# Fitting a helical minibinder to ribosomal RNA large subunit methyltransferase H

A surface that mixes hydrocarbon with charge poses a double problem. Its nonpolar groups favor burial, but the polar groups beside them give up water at a cost unless they find new partners. The site considered here, on ribosomal RNA large subunit methyltransferase H from Gemmatimonadota, is such a surface, with leucine, valine and proline lying among glutamate, glutamine and arginine.

Target sequence: MTRILVASVGRNRASPLRRATEEYEDRLRRYIRFDTVVVGPARLPDARAAEAQEREGAALERRLPDDLELIALTREGERWTTRALADYLDDMRTYGRPGAAFAIGGAHGLAPRLLVRARARLALSAMTLPHEVARLVLTEQLYRAATILRGEPYHKGP

Starting minibinder, 63 residues: SEAEEELEKAVEQLVEYSKSAYDTPEAMKKQFPIFKKALKAVGEEKGLSEEYTQKKIDEAMNQ

Co-folded model of the target and the binder:
């Protein structure tokens, strides 16, 4: 069964953005198997950004199933339209592929080895997004894509 | 203040995303309620009124 994993670096605590994200996650679960994992940030000074990035990357990598296609979120990535995302999910379901893992790095971004490993690099916005905003935006995009695949209105009329 | 700047940044980020993700202002207004509720709660957590947060959302939306 095709499934989506969102793996992110961040604090796993209640917040207004996390609650909004959970609402979209609940909606998304009606369409596709969806899981999320959060690994803690490496709390290191900015001067040690590469070390923080590597520690966070290692933690993420341990949570990434080998059978899921890795999509790395980075501001240098390709902007996907919602339609392109929907087509990607449709292809996975149509051809029985296991699924995808979307990875969101911490304050310093994803470790370079995850970027190299990724099947694709995705940018959600031209702006750099903090991880909680990136999670919310990604989850909303996934929900929107899922509604497109089912022919269901998300924003059709009243 | 720092609280105001942080809220304004979050507002700009979500509004900018929403403008690029939706085809019309009407579609954006229908889809934005969850983001708006979250932004108002962020403002409240920082000691800012809902009215202040709504004002910043309206300003960002109208640019």
């Amino acid at each position: 069964m095709t499934r989506i994993l969102v793996a992110s670096v961040g604090r796993n605590r209640a917040s207004p953005l996390r609650r909004a994200t959970e609402e979209y996650e609940d909606r998304l679960r009606r369409y596709i198997r969806f899981d999320t994992v959060v690994v803690g940030p490496a709390r290191l000074p900015d001067a040690r950004a590469a070390e923080a990035q590597e520690r966070e990357g290692a933690a993420l990598e341990r949570r990434l199933p080998d059978d899921l296609e890795l999509i790395a979120l980075t501001r240098e990535g390709e902007r996907w339209t919602t339609r392109a995302l929907a087509d990607y999910l449709d292809d996975m379901r149509t051809y029985g592929r296991p699924g995808a893992a979307f990875a969101i790095g911490g304050a310093h971004g994803l470790a370079p080895r995850l970027l190299v490993r990724a099947r694709a690099r995705l940018a959600l916005s031209a702006m750099t997004l903090p991880h909680e905003v990136a999670r919310l935006v990604l989850t909303e995009q996934l929900y929107r894509a899922a509604t497109i695949l089912r022919g269901e209105p998300y924003h059709k009329g009243p | 203040s720092e609280a105001e700047e942080e809220l304004e940044k979050a507002v700009e980020q979500l509004v900018e995303y929403s403008k690029s993700a939706y085809d019309t202002p009407e579609a954006m207004k229908k889809q934005f309620p969850i983001f708006k509720k979250a932004l108002k709660a962020v403002g409240e957590e920082k000691g800012l009124s809902e009215e202040y947060t709504q004002k910043k959302i309206d300003e960002a939306m109208n640019q």

Every structure described here, and every gain, loss or absence of effect, is a computational estimate rather than a measurement.

The binder's first helix runs from the target loop at Met127 to Pro130 along the target helix bearing Leu136 and Glu140. A connecting loop meets target Arg144, and the second helix extends past target Tyr24 to Pro16. Each mutant is made from the incumbent, the best design so far, and compared with it.

## 1. Alanine in place of Phe35

The binder's Phe35, in the second helix, rests against target Leu136 and Glu140. With alanine there, the mutant comes out behind in the prediction, and the starting design remains the incumbent. No reliable binding arrangement emerges, but removing the ring probably leaves nonpolar surface uncovered.

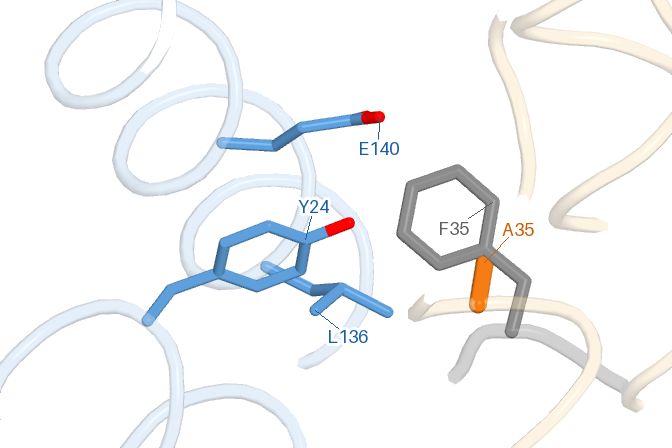
Alanine (new side chain, orange) in place of Phe35 (old side chain, gray), with target Tyr24, Leu136 and Glu140 in blue. In every panel, a dashed line is a polar contact in that particular model; only those that persist from model to model count as bonds in the text.

## 2. Asparagine in place of Gln13, tryptophan in place of Glu45

In the binder's first helix, Gln13 lies against target Met127, Leu129 and Pro130 and hydrogen-bonds to the backbone of Thr128. Binder Glu45, in the second helix, touches target Pro16. The mutant ranks lower and is set aside, its placement uncertain. Asparagine may be too short to reach the backbone, or tryptophan too bulky for its position.

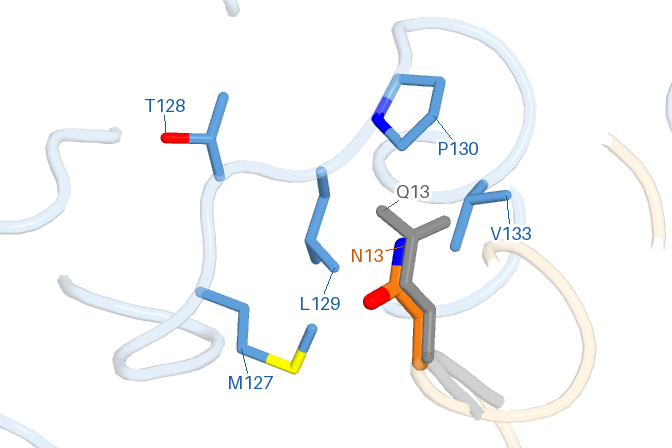
Asparagine in place of Gln13, with target Met127, Thr128, Leu129, Pro130 and Val133.

## 3. Proline in place of Glu16, tyrosine in place of Phe35

Glu16 of the binder's first helix contacts target Met127, while binder Phe35 covers target Leu136 and Glu140. Together the edits are predicted to be deleterious, and neither is kept. The modelled complex is too uncertain to supply contacts. Proline, lacking an amide hydrogen, could disrupt the helix, and the tyrosine hydroxyl could be buried without a partner.

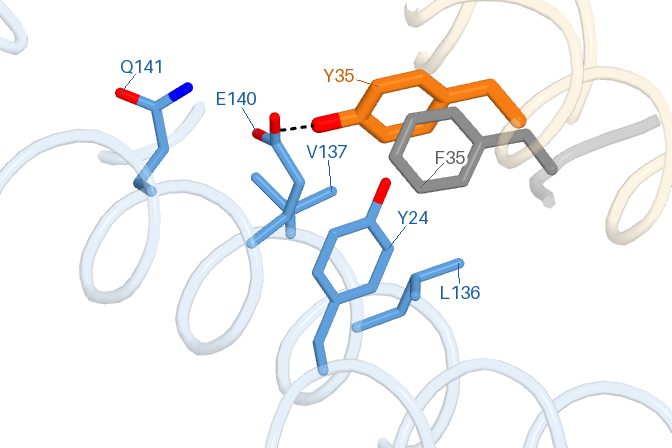
Tyrosine in place of Phe35, with target Tyr24, Leu136, Val137, Glu140 and Gln141.

## 4. Leucine in place of Val42

Val42, in the binder's second helix, sits against target Pro16 and Leu17. Leucine is expected to help, and this mutant becomes the incumbent.

The new side chain only grazes the same residues. Elsewhere, binder Tyr17 settles against target Glu140 but loses its hydrogen bond to Gln141, and binder Tyr22 loses its bond to target Glu140. These contacts do not explain the gain, which may reflect leucine's greater tendency to form a helix.

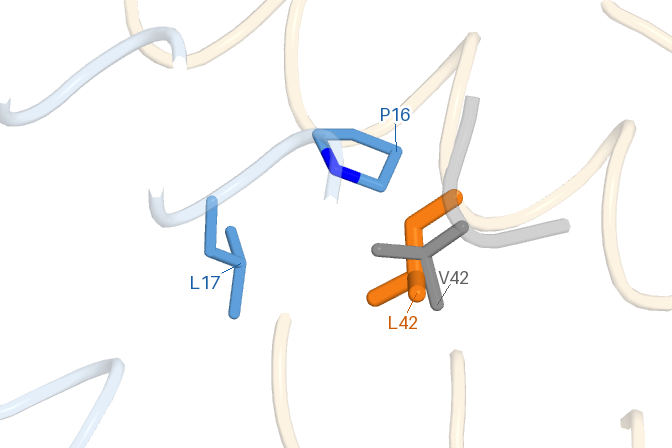
Leucine in place of Val42, beside target Pro16 and Leu17.

## 5. Phenylalanine in place of Glu45

Binder Glu45 leans on target Pro16 at one end of the interface. The phenylalanine mutant ranks far lower and is discarded. It cannot be placed on the target with confidence. Glutamate may suit this edge because its methylenes can touch proline while its charge stays in water, an arrangement unavailable to a wholly nonpolar side chain.

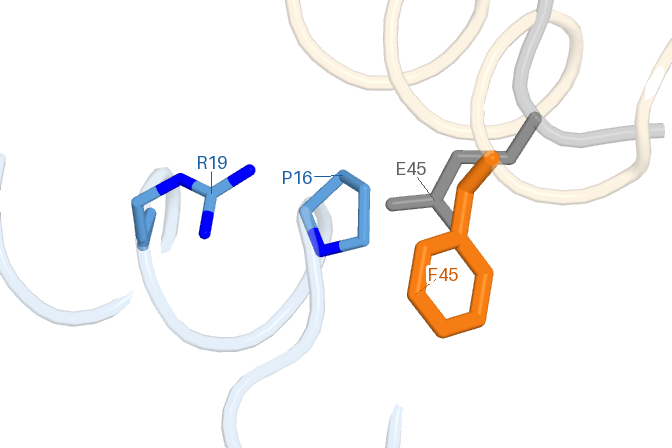
Phenylalanine in place of Glu45, near target Pro16 and Arg19.

## 6. Threonine in place of Ala38, methionine in place of Glu45

Ala38, in the binder's second helix, lightly brushes target Pro16, Leu17 and Ala20, and binder Glu45 also meets that proline. The pair comes out far behind in the prediction, with no dependable structure, and is dropped. Branched threonine may crowd a close approach between helices, or the loss of charge at position 45 may be responsible.

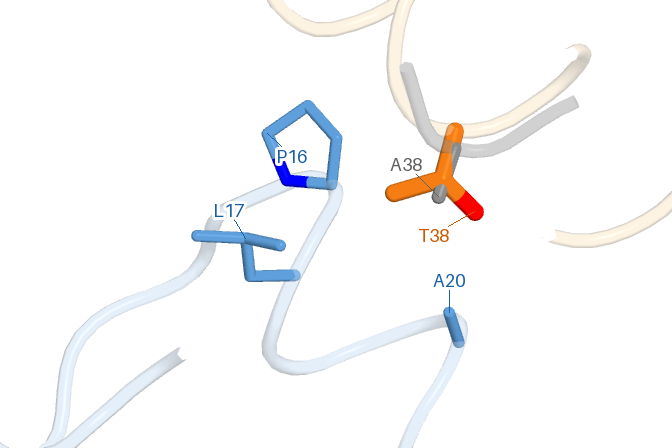
Threonine in place of Ala38, with target Pro16, Leu17 and Ala20.

## 7. Valine in place of Gln13, isoleucine in place of Ala41

Binder Gln13 contacts target Met127 and Leu129 and bonds to the Thr128 backbone. Ala41, in the binder's second helix, touches target Pro16. These edits are expected to hurt greatly, so the incumbent stands. Their contacts are unresolved, but valine cannot make glutamine's side-chain hydrogen bond, and both replacements branch at the beta carbon, which may strain their helices.

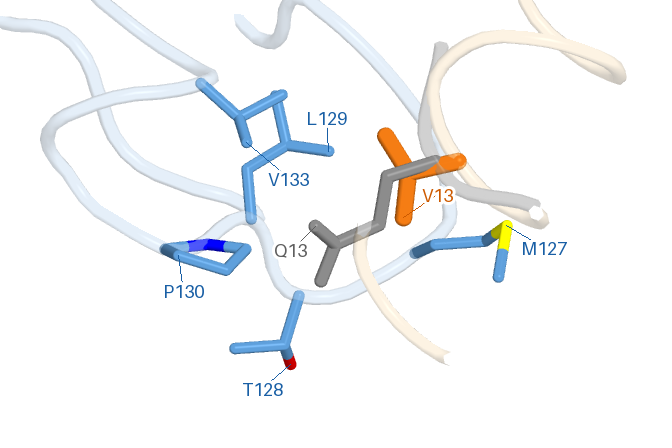
Valine in place of Gln13, with target Met127, Thr128, Leu129, Pro130 and Val133.

## 8. Tryptophan in place of Tyr17, leucine in place of Phe35

Tyr17, in the binder's first helix, lies across target Val137, Glu140 and Gln141 and hydrogen-bonds to the glutamate. Binder Phe35 here meets target Tyr24, Leu136 and Glu140. The combination is predicted to be strongly deleterious and is not retained. No trustworthy complex results. Enlarging one central side chain while shrinking the other plausibly spoils the fit, though their effects cannot be separated.

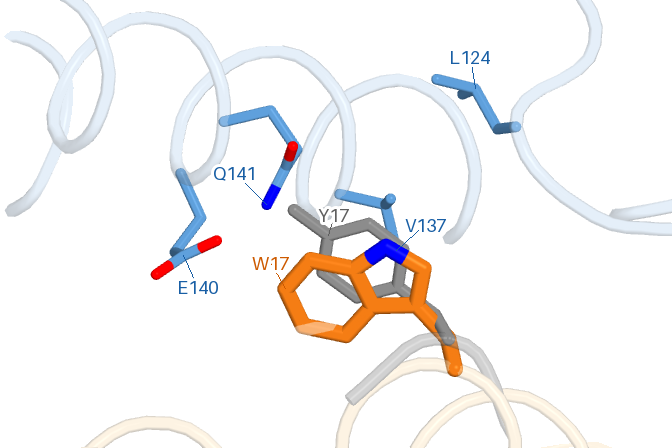
Tryptophan in place of Tyr17, with target Leu124, Val137, Glu140 and Gln141.

## 9. Glutamine in place of Ala21, glutamate in place of Ala41

Ala21, at the end of the binder's first helix, scarcely reaches target Arg144, while binder Ala41 rests on target Pro16. The mutant comes out ahead in the prediction, and both edits join Leu42 in the incumbent.

Gln21 hydrogen-bonds to target Gln141 and lies against Arg144. Glu41 keeps the proline contact and adds a salt bridge to target Arg19. The longer side chains appear to reach polar partners that alanine cannot, although either could account for most of the benefit.

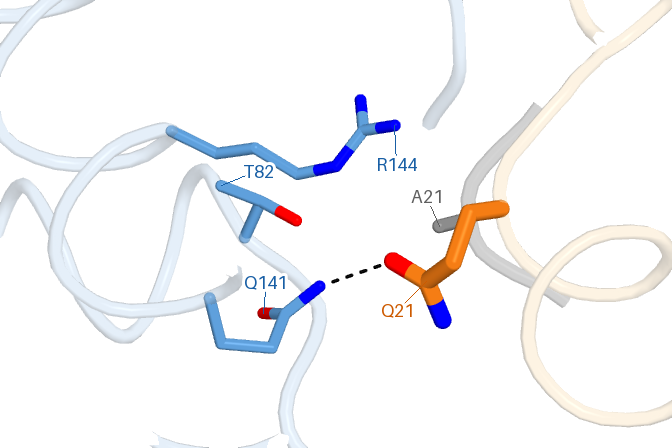
Glutamine in place of Ala21, with target Thr82, Gln141 and Arg144.

## 10. Glycine in place of Gln31

Gln31, in the binder's second helix, bonds to target Arg144 in the starting design but only skims target Tyr154 in the incumbent. The glycine mutant ranks higher and takes over. Gly31 makes just glancing contact with target Tyr24 and Tyr154, which leaves the gain unexplained. Glycine usually destabilizes helices, but removing an underused side chain may let neighboring groups settle.

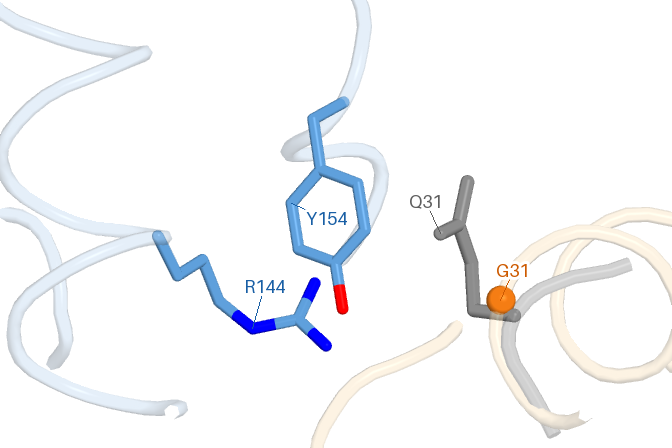
Glycine in place of Gln31, near target Arg144 and Tyr154.

## 11. Leucine in place of Tyr22

From the binder's loop, Tyr22 both presses against target Arg144 and hydrogen-bonds to it. Leucine is expected to hurt severely, and tyrosine stays. Leu22 preserves the packing but loses the bond. New backbone hydrogen bonds, linking binder Gln21 with target Arg144 and binder Gly31 with target Tyr24, apparently fail to compensate. The arginine seems to favor a ring with a polar tip.

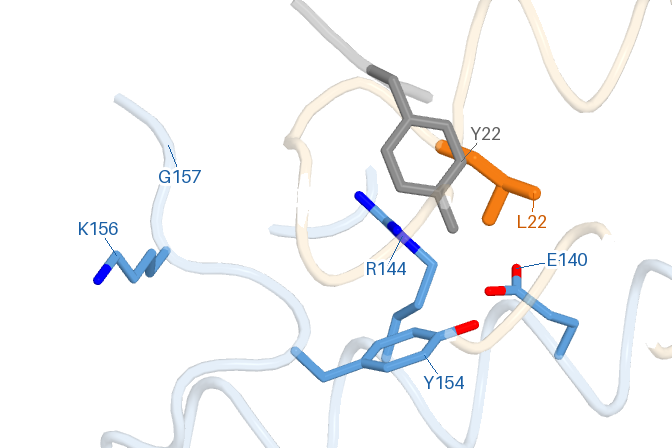
Leucine in place of Tyr22, with target Glu140, Arg144, Tyr154, Lys156 and Gly157.

## 12. Glutamate in place of Ser20, valine in place of Leu42

Ser20, in the binder's first helix, has marginal contact with target Arg79 and Pro158, and binder Leu42 now rests on target Pro16. The mutant ranks far lower, leaving the incumbent unchanged.

Glu20 forms a salt bridge with target Arg79, and Val42 contacts target Pro16 and Leu17, so the contacts alone would mislead. Undoing the earlier leucine edit probably contributes to the loss, and the salt bridge may not repay the cost of dehydrating its charges.

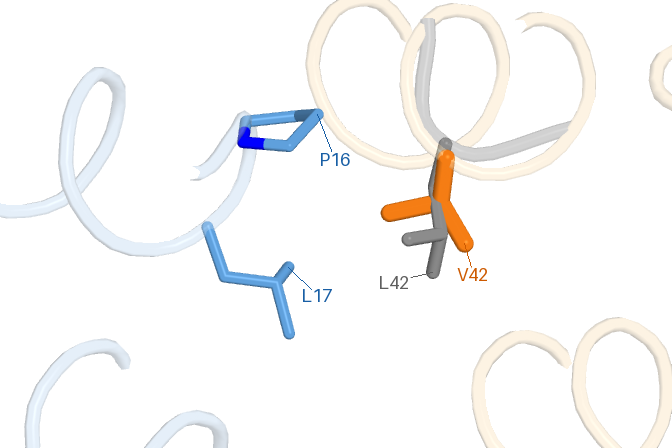
Valine in place of Leu42, beside target Pro16 and Leu17.

## 13. Leucine in place of Glu12

Glu12, in the binder's first helix, just reaches target Met127. Leucine is predicted to be neutral, and the incumbent is retained. Leu12 makes fuller contact with the methionine, but this nonpolar patch may be too exposed to yield a net gain.

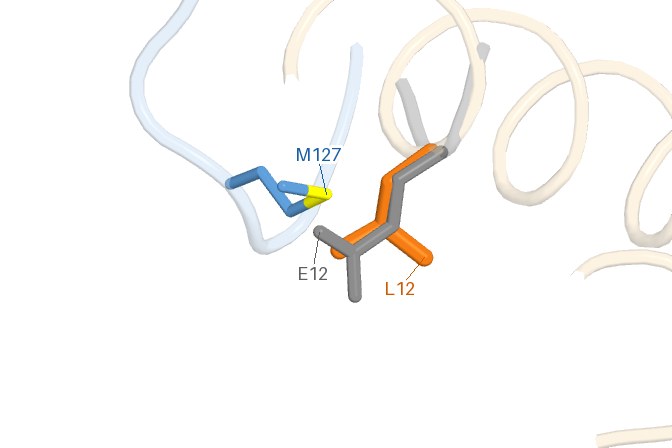
Leucine in place of Glu12, beside target Met127.

## 14. Arginine in place of Ile34, tryptophan in place of Glu41

In the binder's second helix, Ile34 fits against target Ala20 and Tyr24, while binder Glu41 touches target Pro16 and pairs with Arg19. The mutant falls far behind in the prediction and is abandoned. Its position on the target is uncertain. One edit brings charge to a nonpolar patch and the other removes a salt bridge, so either could be costly.

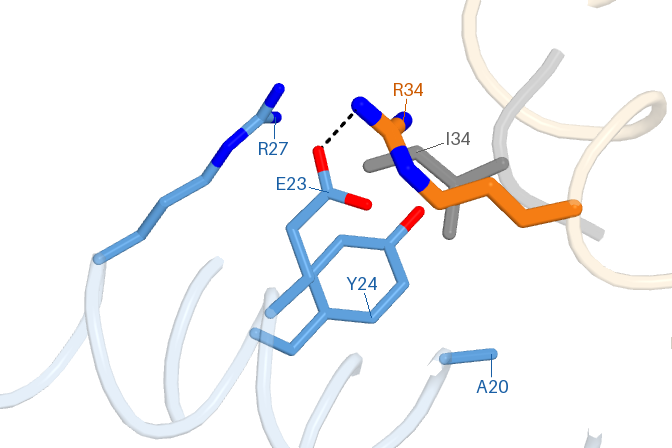
Arginine in place of Ile34, with target Ala20, Glu23, Tyr24 and Arg27.

## 15. Tryptophan in place of Tyr17, asparagine in place of Asp23

In this incumbent, binder Tyr17 covers target Val137 and hydrogen-bonds to Glu140 and Gln141. Asp23, in the binder's loop, grazes target Lys156, Gly157 and Pro158. The pair is predicted to be strongly deleterious and is not carried forward.

Trp17 contacts target Leu124, Val137 and Gln141 but makes none of tyrosine's hydrogen bonds. Asn23 keeps the same faint contacts, and binder Tyr22 regains its bond to target Glu140. The missing hydroxyl is a plausible cause, although losing a negative charge near target Lys156 may also matter.

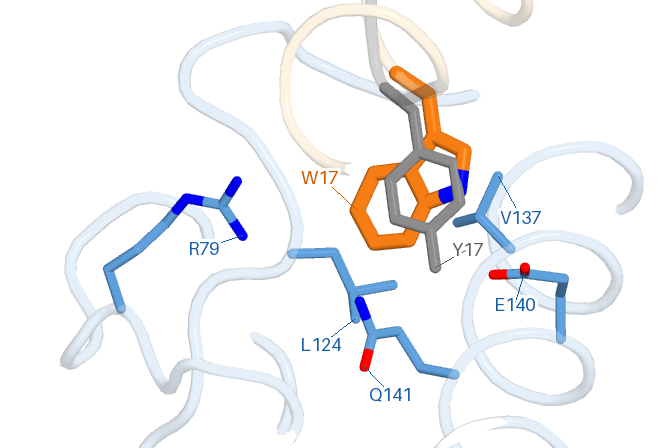
Tryptophan in place of Tyr17, with target Arg79, Leu124, Val137, Glu140 and Gln141.

## 16. Leucine in place of Glu12, lysine in place of Pro33

Binder Glu12 lightly touches target Met127, whereas Pro33, in the binder's second helix, has no consistent target contact. The edits are predicted to be beneficial, and both enter the incumbent.

Leu12 again lies against the methionine, and Lys33 finds no steady partner on the target. Because leucine alone is neutral, the gain points to Lys33, by itself or together with Leu12. Replacing proline probably restores backbone hydrogen bonding just before binder Ile34 and Phe35, steadying the helix that presents them.

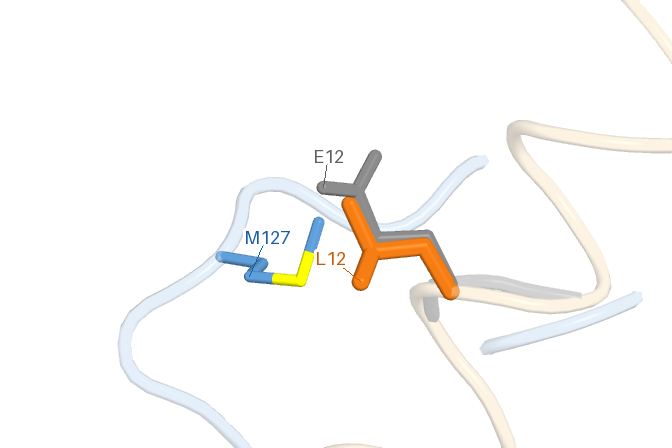
Leucine in place of Glu12, with target Met127.

## The resulting design

This last incumbent is the best overall and ranks far higher than the starting design in the prediction. It carries Leu12, Gln21, Gly31, Lys33, Glu41 and Leu42.

Final sequence: SEAEEELEKAVLQLVEYSKSQYDTPEAMKKGFKIFKKALKELGEEKGLSEEYTQKKIDEAMNQ

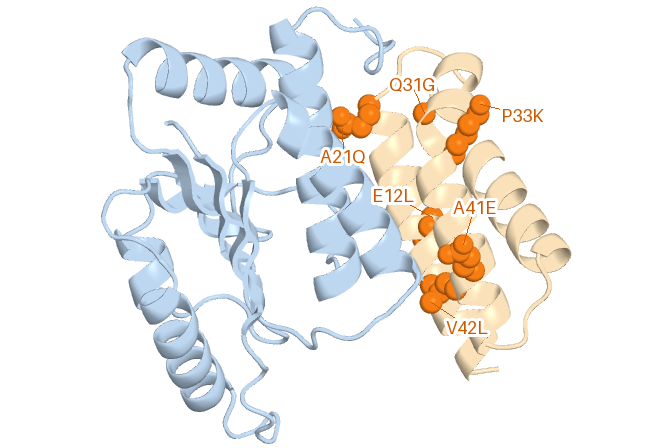
The whole final complex, with the target in pale blue, the binder in pale orange and side chains that differ from the start as orange spheres.

## What this target asks of a binder

The predictions favor a nonpolar center, with binder Leu14 on target Leu136, binder Ile34 on target Ala20, Glu23 and Tyr24, and the ring of binder Phe35 on target Tyr24, Leu136 and Glu140.

Around it, they favor side chains that combine packing with a polar interaction. Binder Gln13 bonds to the target's Thr128 backbone, binder Tyr17 to target Glu140 and Gln141, and binder Tyr22 to target Arg144. Binder Gln21 also lies against that arginine and, in the final model, bonds to target Thr82. Near target Pro16, the preferred binder residues are leucine at 42 and glutamates at 41 and 45, with Glu41 paired to target Arg19. Glycine at binder position 31 is favored too, as is lysine over proline at 33 when Leu12 is present.

The clearest things to avoid in the binder, each isolated by a single edit, are trimming Phe35 to alanine, exchanging Tyr22 for leucine and putting phenylalanine in place of Glu45. Paired edits argue less directly against shortening Gln13, enlarging Tyr17 or Ala38, charging position 34 and introducing proline into a helix. Added contact alone does not ensure better predicted binding, which appears to depend on keeping polar groups paired and the supporting helices well formed.